Reading a minibinder interface on a DUF2384 protein

The surface covered by this binder is mostly helical. On the target, a DUF2384 domain-containing protein from Pseudomonadota, L19, A20, G23, I27, I69, A73 and W76 form a largely nonpolar patch, accompanied by the charged R26, K77, D90, R121 and R128.

Target sequence: MPAKPQIAPELIPADRHGLALEGFFRIMALWGIGNGDARRILGNPAERTFFQWKSGKGARVPDDTLRRIGYVAGIWKALQIVYSDAALADGWVLRPNRAFAGQTPLARMTAGDVTDLAAVRAYVDAARAPWS

Starting binder sequence: DDDDDDDFFKRFKRRGGKGGNEDWFLFLFMIFFDFQDFYFEHSKDAHSPKGRKKFKKKAEKYIKKLEDIMKEYDDEDVKEYAEAIMEFIRRAMQ

The 94-residue binder initially meets this surface with its first two helices. All structures and outcomes here are computed, not measured. Each candidate mutates the baseline, meaning the best design so far, and is compared with it. Mutations always refer to binder residues.

The first candidate combines F8R, R14L and E76D. In helix 1, F8 rests against the target's W76, K77 and Q80, and R14 grazes its S84; E76 in helix 4 has no lasting contact. Does the binder become less sticky?

Result: Yes, it is predicted to be less sticky. R8 touches the target's K77 and I81 but brings positive charge near K77 and R128, so repulsion is a plausible cause. L14 and D76 stay off the target, and the binder's D37 loses its salt bridge to target R121.

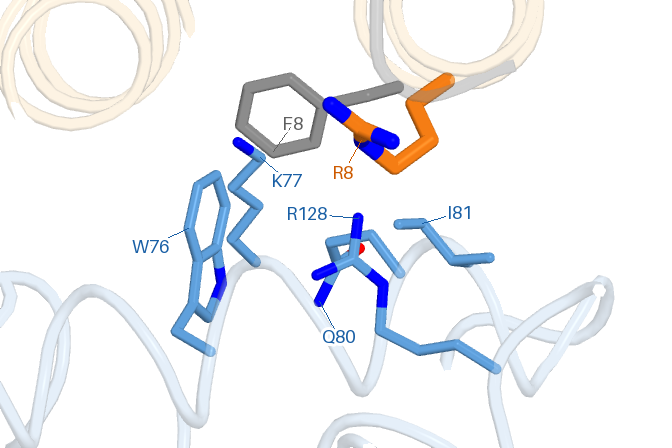
F8R beside target W76, K77, Q80, I81 and R128, with the old side chain gray, the new one orange and target residues blue. Throughout, dashed lines are the polar contacts of just the one model drawn; the text goes by what most predictions agree on, which may be fewer bonds.

Next, F8L replaces the same ring, while E22Q alters a helix 2 residue that leans on target R26 and shares a backbone hydrogen bond with it. What is the consequence for binding?

Result: None, as predicted binding is about the same. L8 keeps contact with the target's K77 and Q80, while Q22 only brushes R26. A smaller, uncharged side chain seems tolerable at position 8.

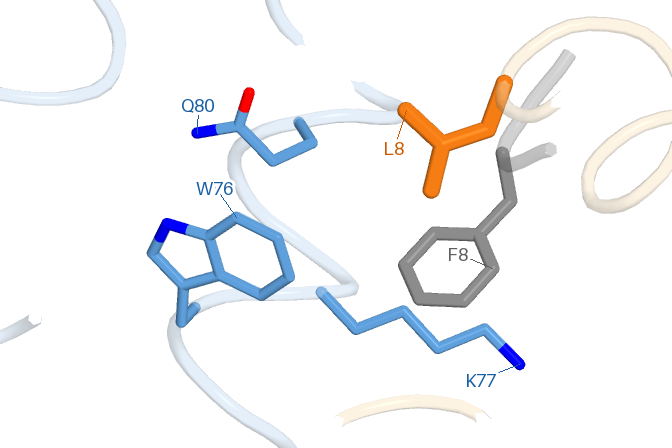
F8L with target W76, K77 and Q80.

Consider R11F with F25L. R11 in helix 1 hydrogen-bonds to the backbone of target Q80 and Y83, and F25 in helix 2 lies against target L19, E22 and R26. Is there any binding penalty?

Result: None is predicted, and no bonus either. F11 rests on the target's Q80 and L25 on its E22. New bonds from binder D23 to target R26 and binder Y81 to target E22 may offset the losses.

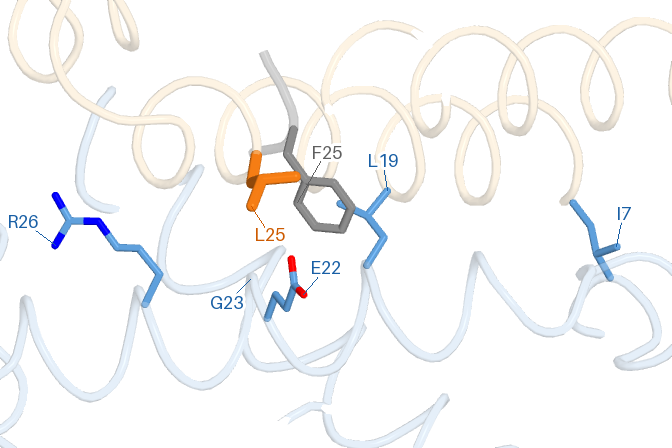
F25L with target I7, L19, E22, G23 and R26.

Now take L26V, F29M and Y81W. In helix 2, L26 touches target R26 and W76, while F29 nestles among target L19, A20, G23, I27, I69 and A73. Y81 in helix 4 makes no consistent contact. How would the interaction change?

Result: It is expected to weaken. V26 adds target I27 and W81 reaches target L19, but M29 retains only L19 and G23. Flexible methionine probably fills this patch less well than a ring, although no mutation is tested alone.

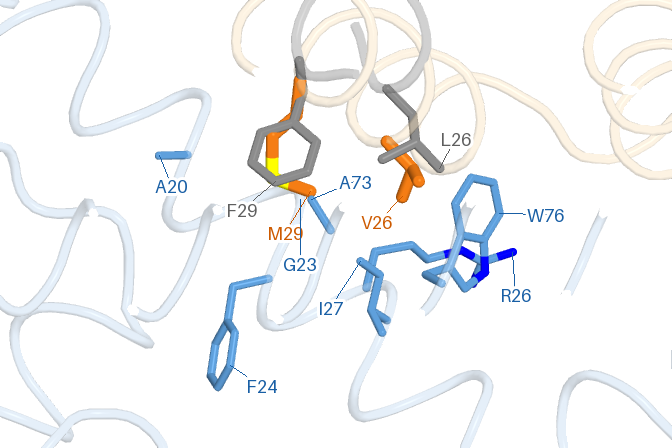
F29M and L26V with target A20, G23, F24, R26, I27, A73 and W76.

R11Y replaces the arginine bonded to the target backbone at Q80 and Y83, and D77E lengthens a helix 4 residue with no regular partner. Is this pair likely to hurt?

Result: No, the modelled interaction stays about as strong. The binder repositions, with Y11 against target I81 and E77 still free. The hydrogen bonds from position 11 again look dispensable.

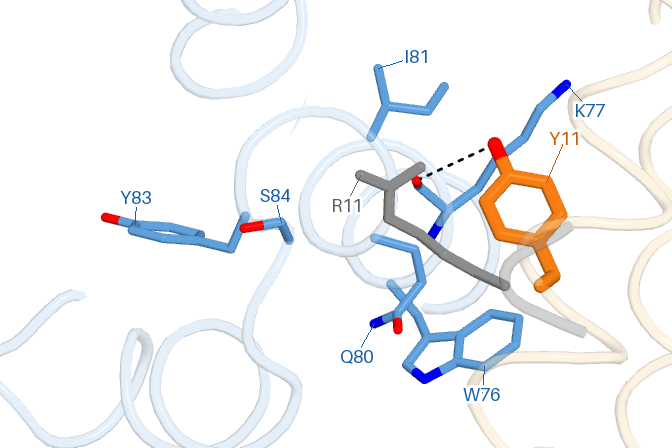
R11Y with target W76, K77, Q80, I81, Y83 and S84.

Another candidate carries D4E, D77Y and Y81M. D4 in helix 1 forms a salt bridge with target R128, while the other two positions lack stable contacts. Is the interaction likely to be reinforced?

Result: No, the prediction leaves it much as it is. E4 preserves the bridge and reaches target I81, Y77 skims target E22, and M81 meets target L19. Extra contacts need not bring a gain.

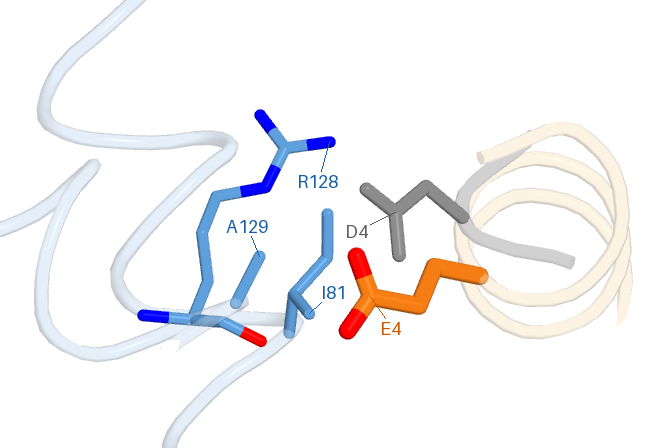
D4E with target I81, R128 and A129.

R15N and L26A shorten two side chains. R15 in helix 1 hydrogen-bonds to target Q80, touches A86 and pairs with D90; L26 sits against target R26 and W76. Does stickiness fall?

Result: Yes, predicted binding falls sharply, and no reliable bound arrangement emerges. Asparagine lacks arginine's reach and charge, and alanine lacks leucine's bulk, so either could be responsible.

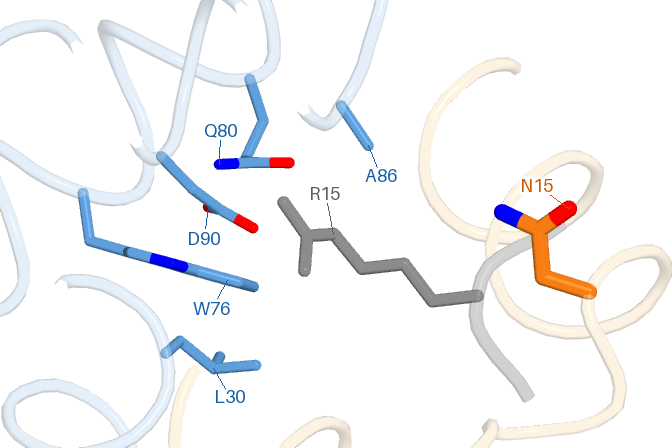
R15N, laid onto the baseline pose, with target L30, W76, Q80, A86 and D90.

F29Y adds a hydroxyl to the ring in the target's nonpolar patch, and I85Y enlarges a helix 4 residue that just reaches target L19. Which word describes the effect?

Result: Decline, and the predicted drop is large. The binder cannot be placed with confidence. Burying a hydroxyl near target I27 and I69 could be costly, but crowding by Y85 is also possible.

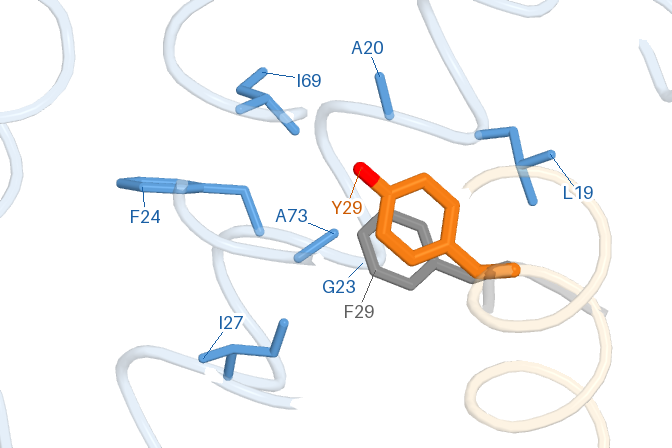
F29Y, laid onto the baseline pose, with target L19, A20, G23, F24, I27, I69 and A73.

E41R alone reverses the charge of a helix 2 residue that has no persistent target contact. Does it carry a penalty?

Result: Yes, a penalty is predicted. R41 lies near target R121, and binder F33 loses contact with target A73. Like charges probably repel here, so even a position without contacts can matter.

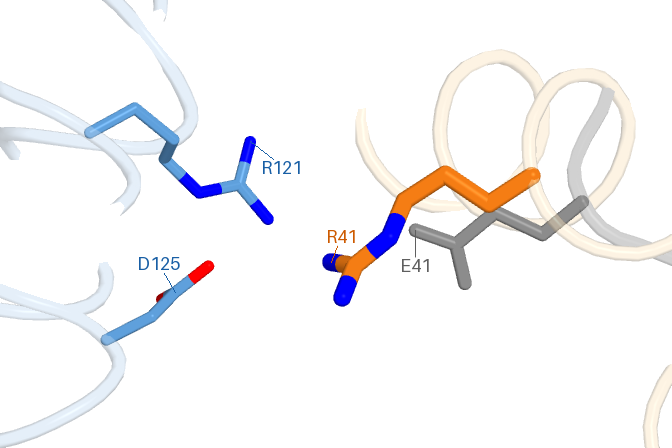
E41R with target R121 and D125.

Try R15G, D34P and F88I together. R15 engages target Q80, A86 and D90, D34 in helix 2 lies against target K77 in a salt bridge, and F88 in helix 4 has no fixed partner. What happens to the interaction?

Result: It weakens in the prediction. G15 and P34 lose hold of the target, and the binder shifts. I88 meets target I7 and L11, and binder R11 takes over the bonds to Q80 and D90. That apparently fails to compensate, and proline may also disturb helix 2.

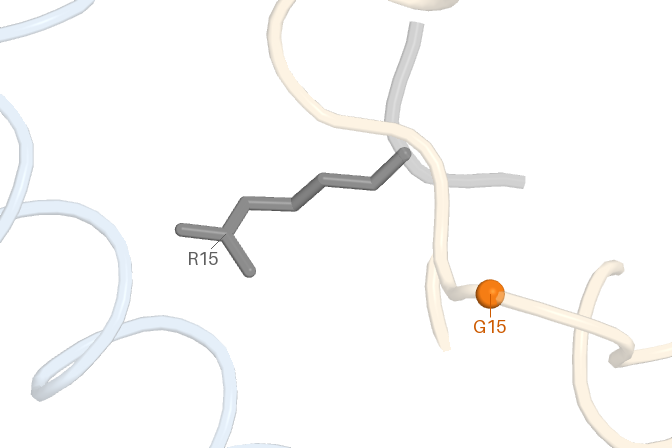
R15G, with the old binder laid onto the new pose and no target residue close enough to draw.

L26A now comes with E41I and E80V. L26 contacts target R26 and W76, whereas E41 and helix 4's E80 have no settled contacts. Are these mutations likely to hurt?

Result: Yes, predicted binding suffers greatly, with no trustworthy placement. Both candidates containing L26A behave this way, suggesting that position 26 needs nonpolar bulk, though neither isolates it.

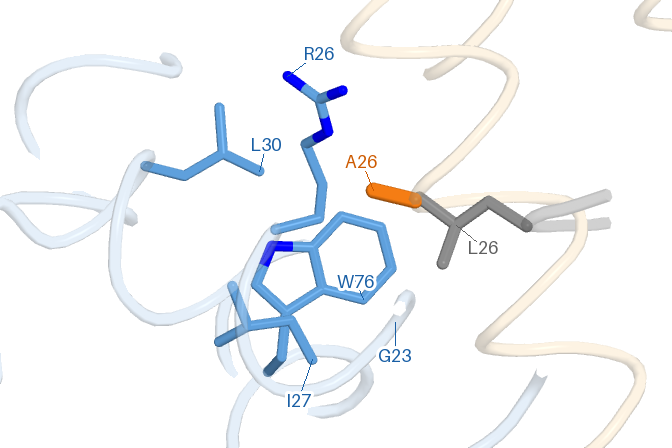
L26A with target G23, R26, I27, L30 and W76.

F40N swaps a helix 2 ring that has no sustained target contact for a small polar amide. Might it reinforce the interaction?

Result: Yes, the computed interaction is stronger, and F40N enters the baseline. N40 has no sustained contact either, and binder F25 loses touch with target R26. The contacts do not explain this gain.

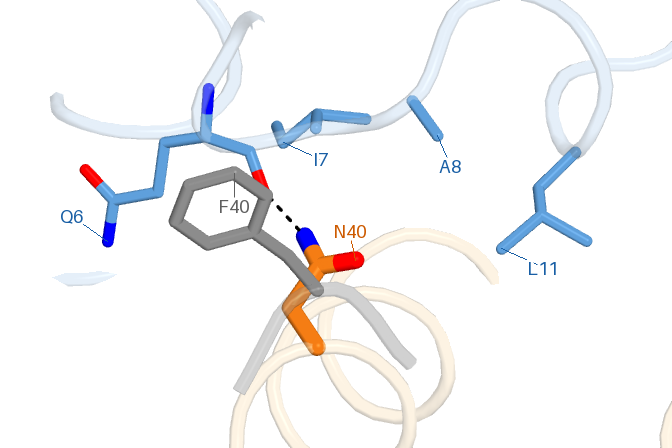
F40N with target Q6, I7, A8 and L11.

On this baseline come F12H, E22N and D34L. F12 in helix 1 rests on target W76, binder E22 meets target R26, and D34 pairs with target K77. Is the binder less sticky?

Result: Yes, far less in the prediction. The binder moves, and H12 touches target Q80 instead of W76. N22 hydrogen-bonds to target R26, while L34 touches K77 without a salt bridge. Lost aromatic packing and lost charge pairing may both contribute.

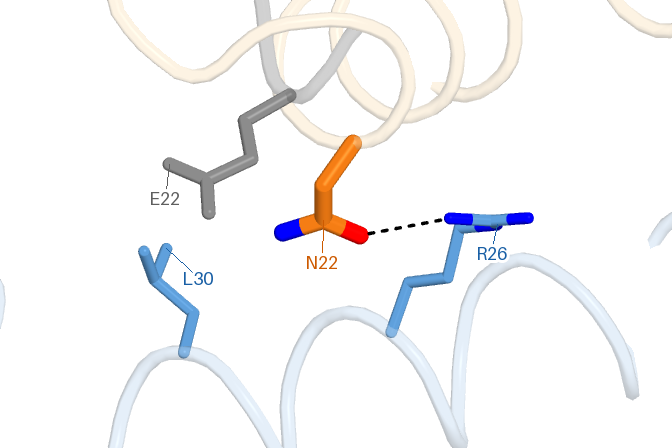
E22N, with the old binder laid onto the new pose, beside target R26 and L30.

D34E adds one methylene to the acid paired with target K77. What follows?

Result: Decline, according to the prediction. E34 keeps both the packing and the salt bridge, so the contacts offer no clear reason. The shorter aspartate may simply hold its charge in a better position.

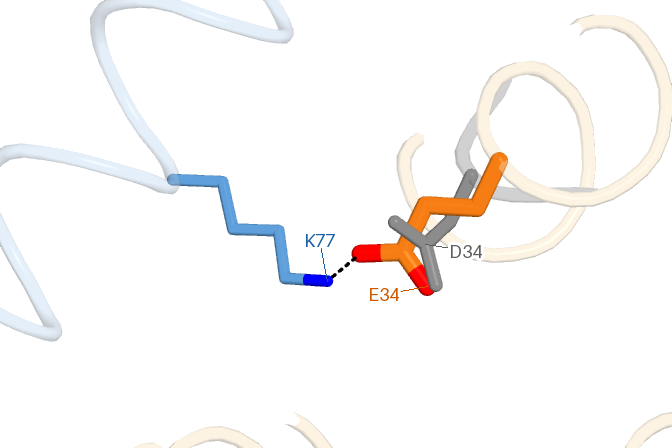
D34E with target K77.

F88I appears alone, replacing a ring that in the current baseline rests on target I12. Is there a cost to binding?

Result: Yes, a large predicted cost. I88 touches target P13 instead, and the binder shifts. Despite some new contacts, binder F8 leaves target W76 and F29 leaves target L19. The ring may help set the binder's orientation or support its fold.

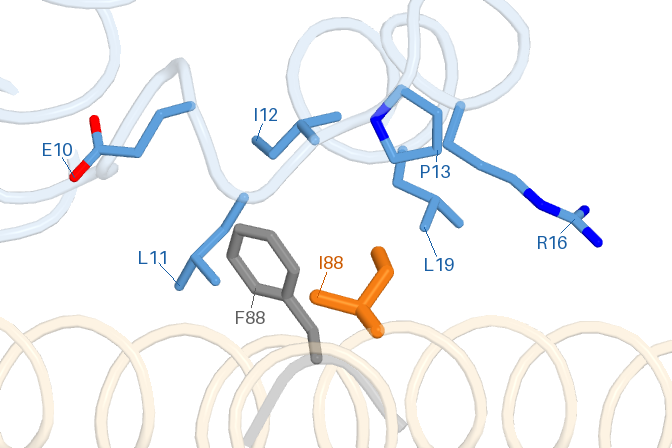
F88I with target E10, L11, I12, P13, R16 and L19.

G16F, E41Q and E80D alter positions in helices 1, 2 and 4, respectively, none of which holds on to the target. How would they change the interaction?

Result: They are predicted to strengthen it, and all three join the baseline. The binder shifts, and F16 settles against target L30 and W76, while Q41 and D80 remain free. The added nonpolar packing is the likeliest explanation, though it is not tested separately.

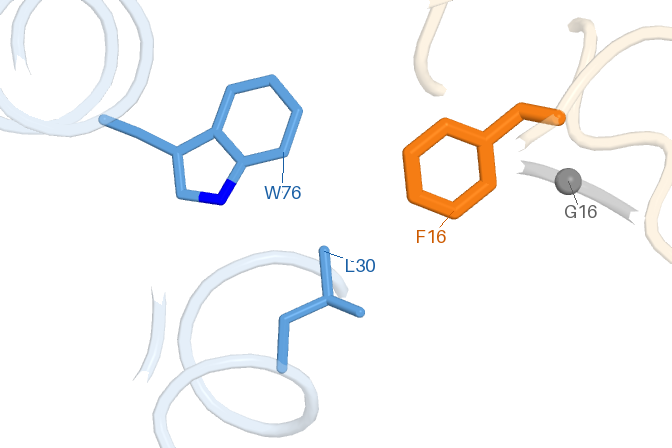
G16F with target L30 and W76.

Consider F32E, D34A and Y39W, all in helix 2. F32 now touches target I12 and R16, D34 pairs with target K77, and Y39 contacts target P9 and hydrogen-bonds to the I7 backbone. Is harm likely?

Result: Yes, predicted binding is much poorer, and the binder's position becomes uncertain. Placing charge beside nonpolar I12, removing the K77 salt bridge and enlarging residue 39 could each contribute.

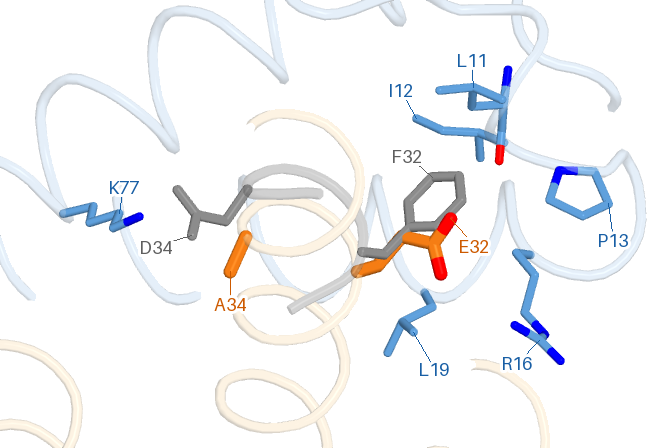
F32E and D34A with target L11, I12, P13, R16, L19 and K77.

D4E and D37E lengthen two acids. D4 now touches target I81 and pairs with R128, while D37 in helix 2 pairs with target R121. Is the interaction reinforced?

Result: Yes, it is predicted to be, and both mutations are kept. These contacts all persist, and binder I85 gains packing against target L19. Longer acids may meet the arginines more comfortably, but D4E brought no gain in its earlier combination, so the credit is uncertain.

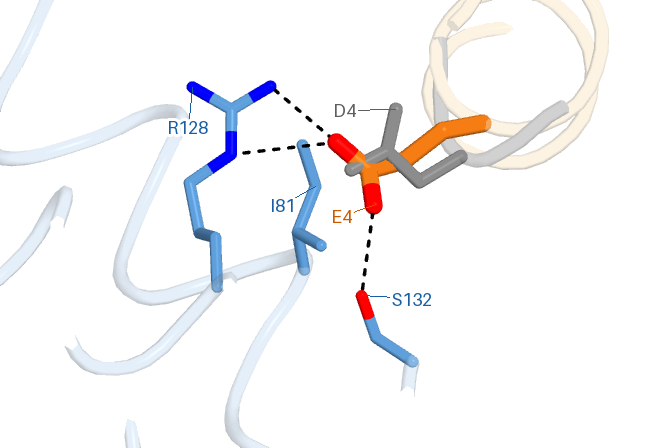
D4E with target I81, R128 and S132.

The best design therefore carries D4E, G16F, D37E, F40N, E41Q and E80D. Its modelled interface is confident, and its predicted binding is far better than that of the starting design.

Final binder sequence: DDDEDDDFFKRFKRRFGKGGNEDWFLFLFMIFFDFQEFYNQHSKDAHSPKGRKKFKKKAEKYIKKLEDIMKEYDDEDVKDYAEAIMEFIRRAMQ

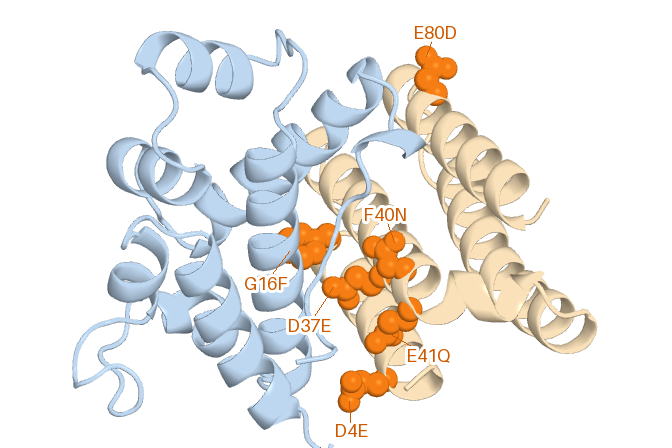
The final complex, with the target pale blue, the binder pale orange and side chains that differ from the start as orange spheres.

The predictions favor a nonpolar center on the binder. F29, M30 and F33 cover the target patch around A73, while F8, F12, F16 and L26 surround target W76. Phenylalanine looks preferable at 12, 16 and 29, and position 26 appears to need more bulk than alanine, although this evidence comes from combined mutations. Positions 8, 11 and 25 seem more forgiving.

Around that center, the predictions favor complementary charges: glutamates at binder positions 4 and 37 for target R128 and R121, aspartate specifically at 34 for K77, and arginine at 15 for D90. They also favor asparagine over phenylalanine at 40 and phenylalanine over isoleucine at 88. They argue against positive charge at 8 or 41, close to the target's own basic residues, and against making the central packing residues more polar.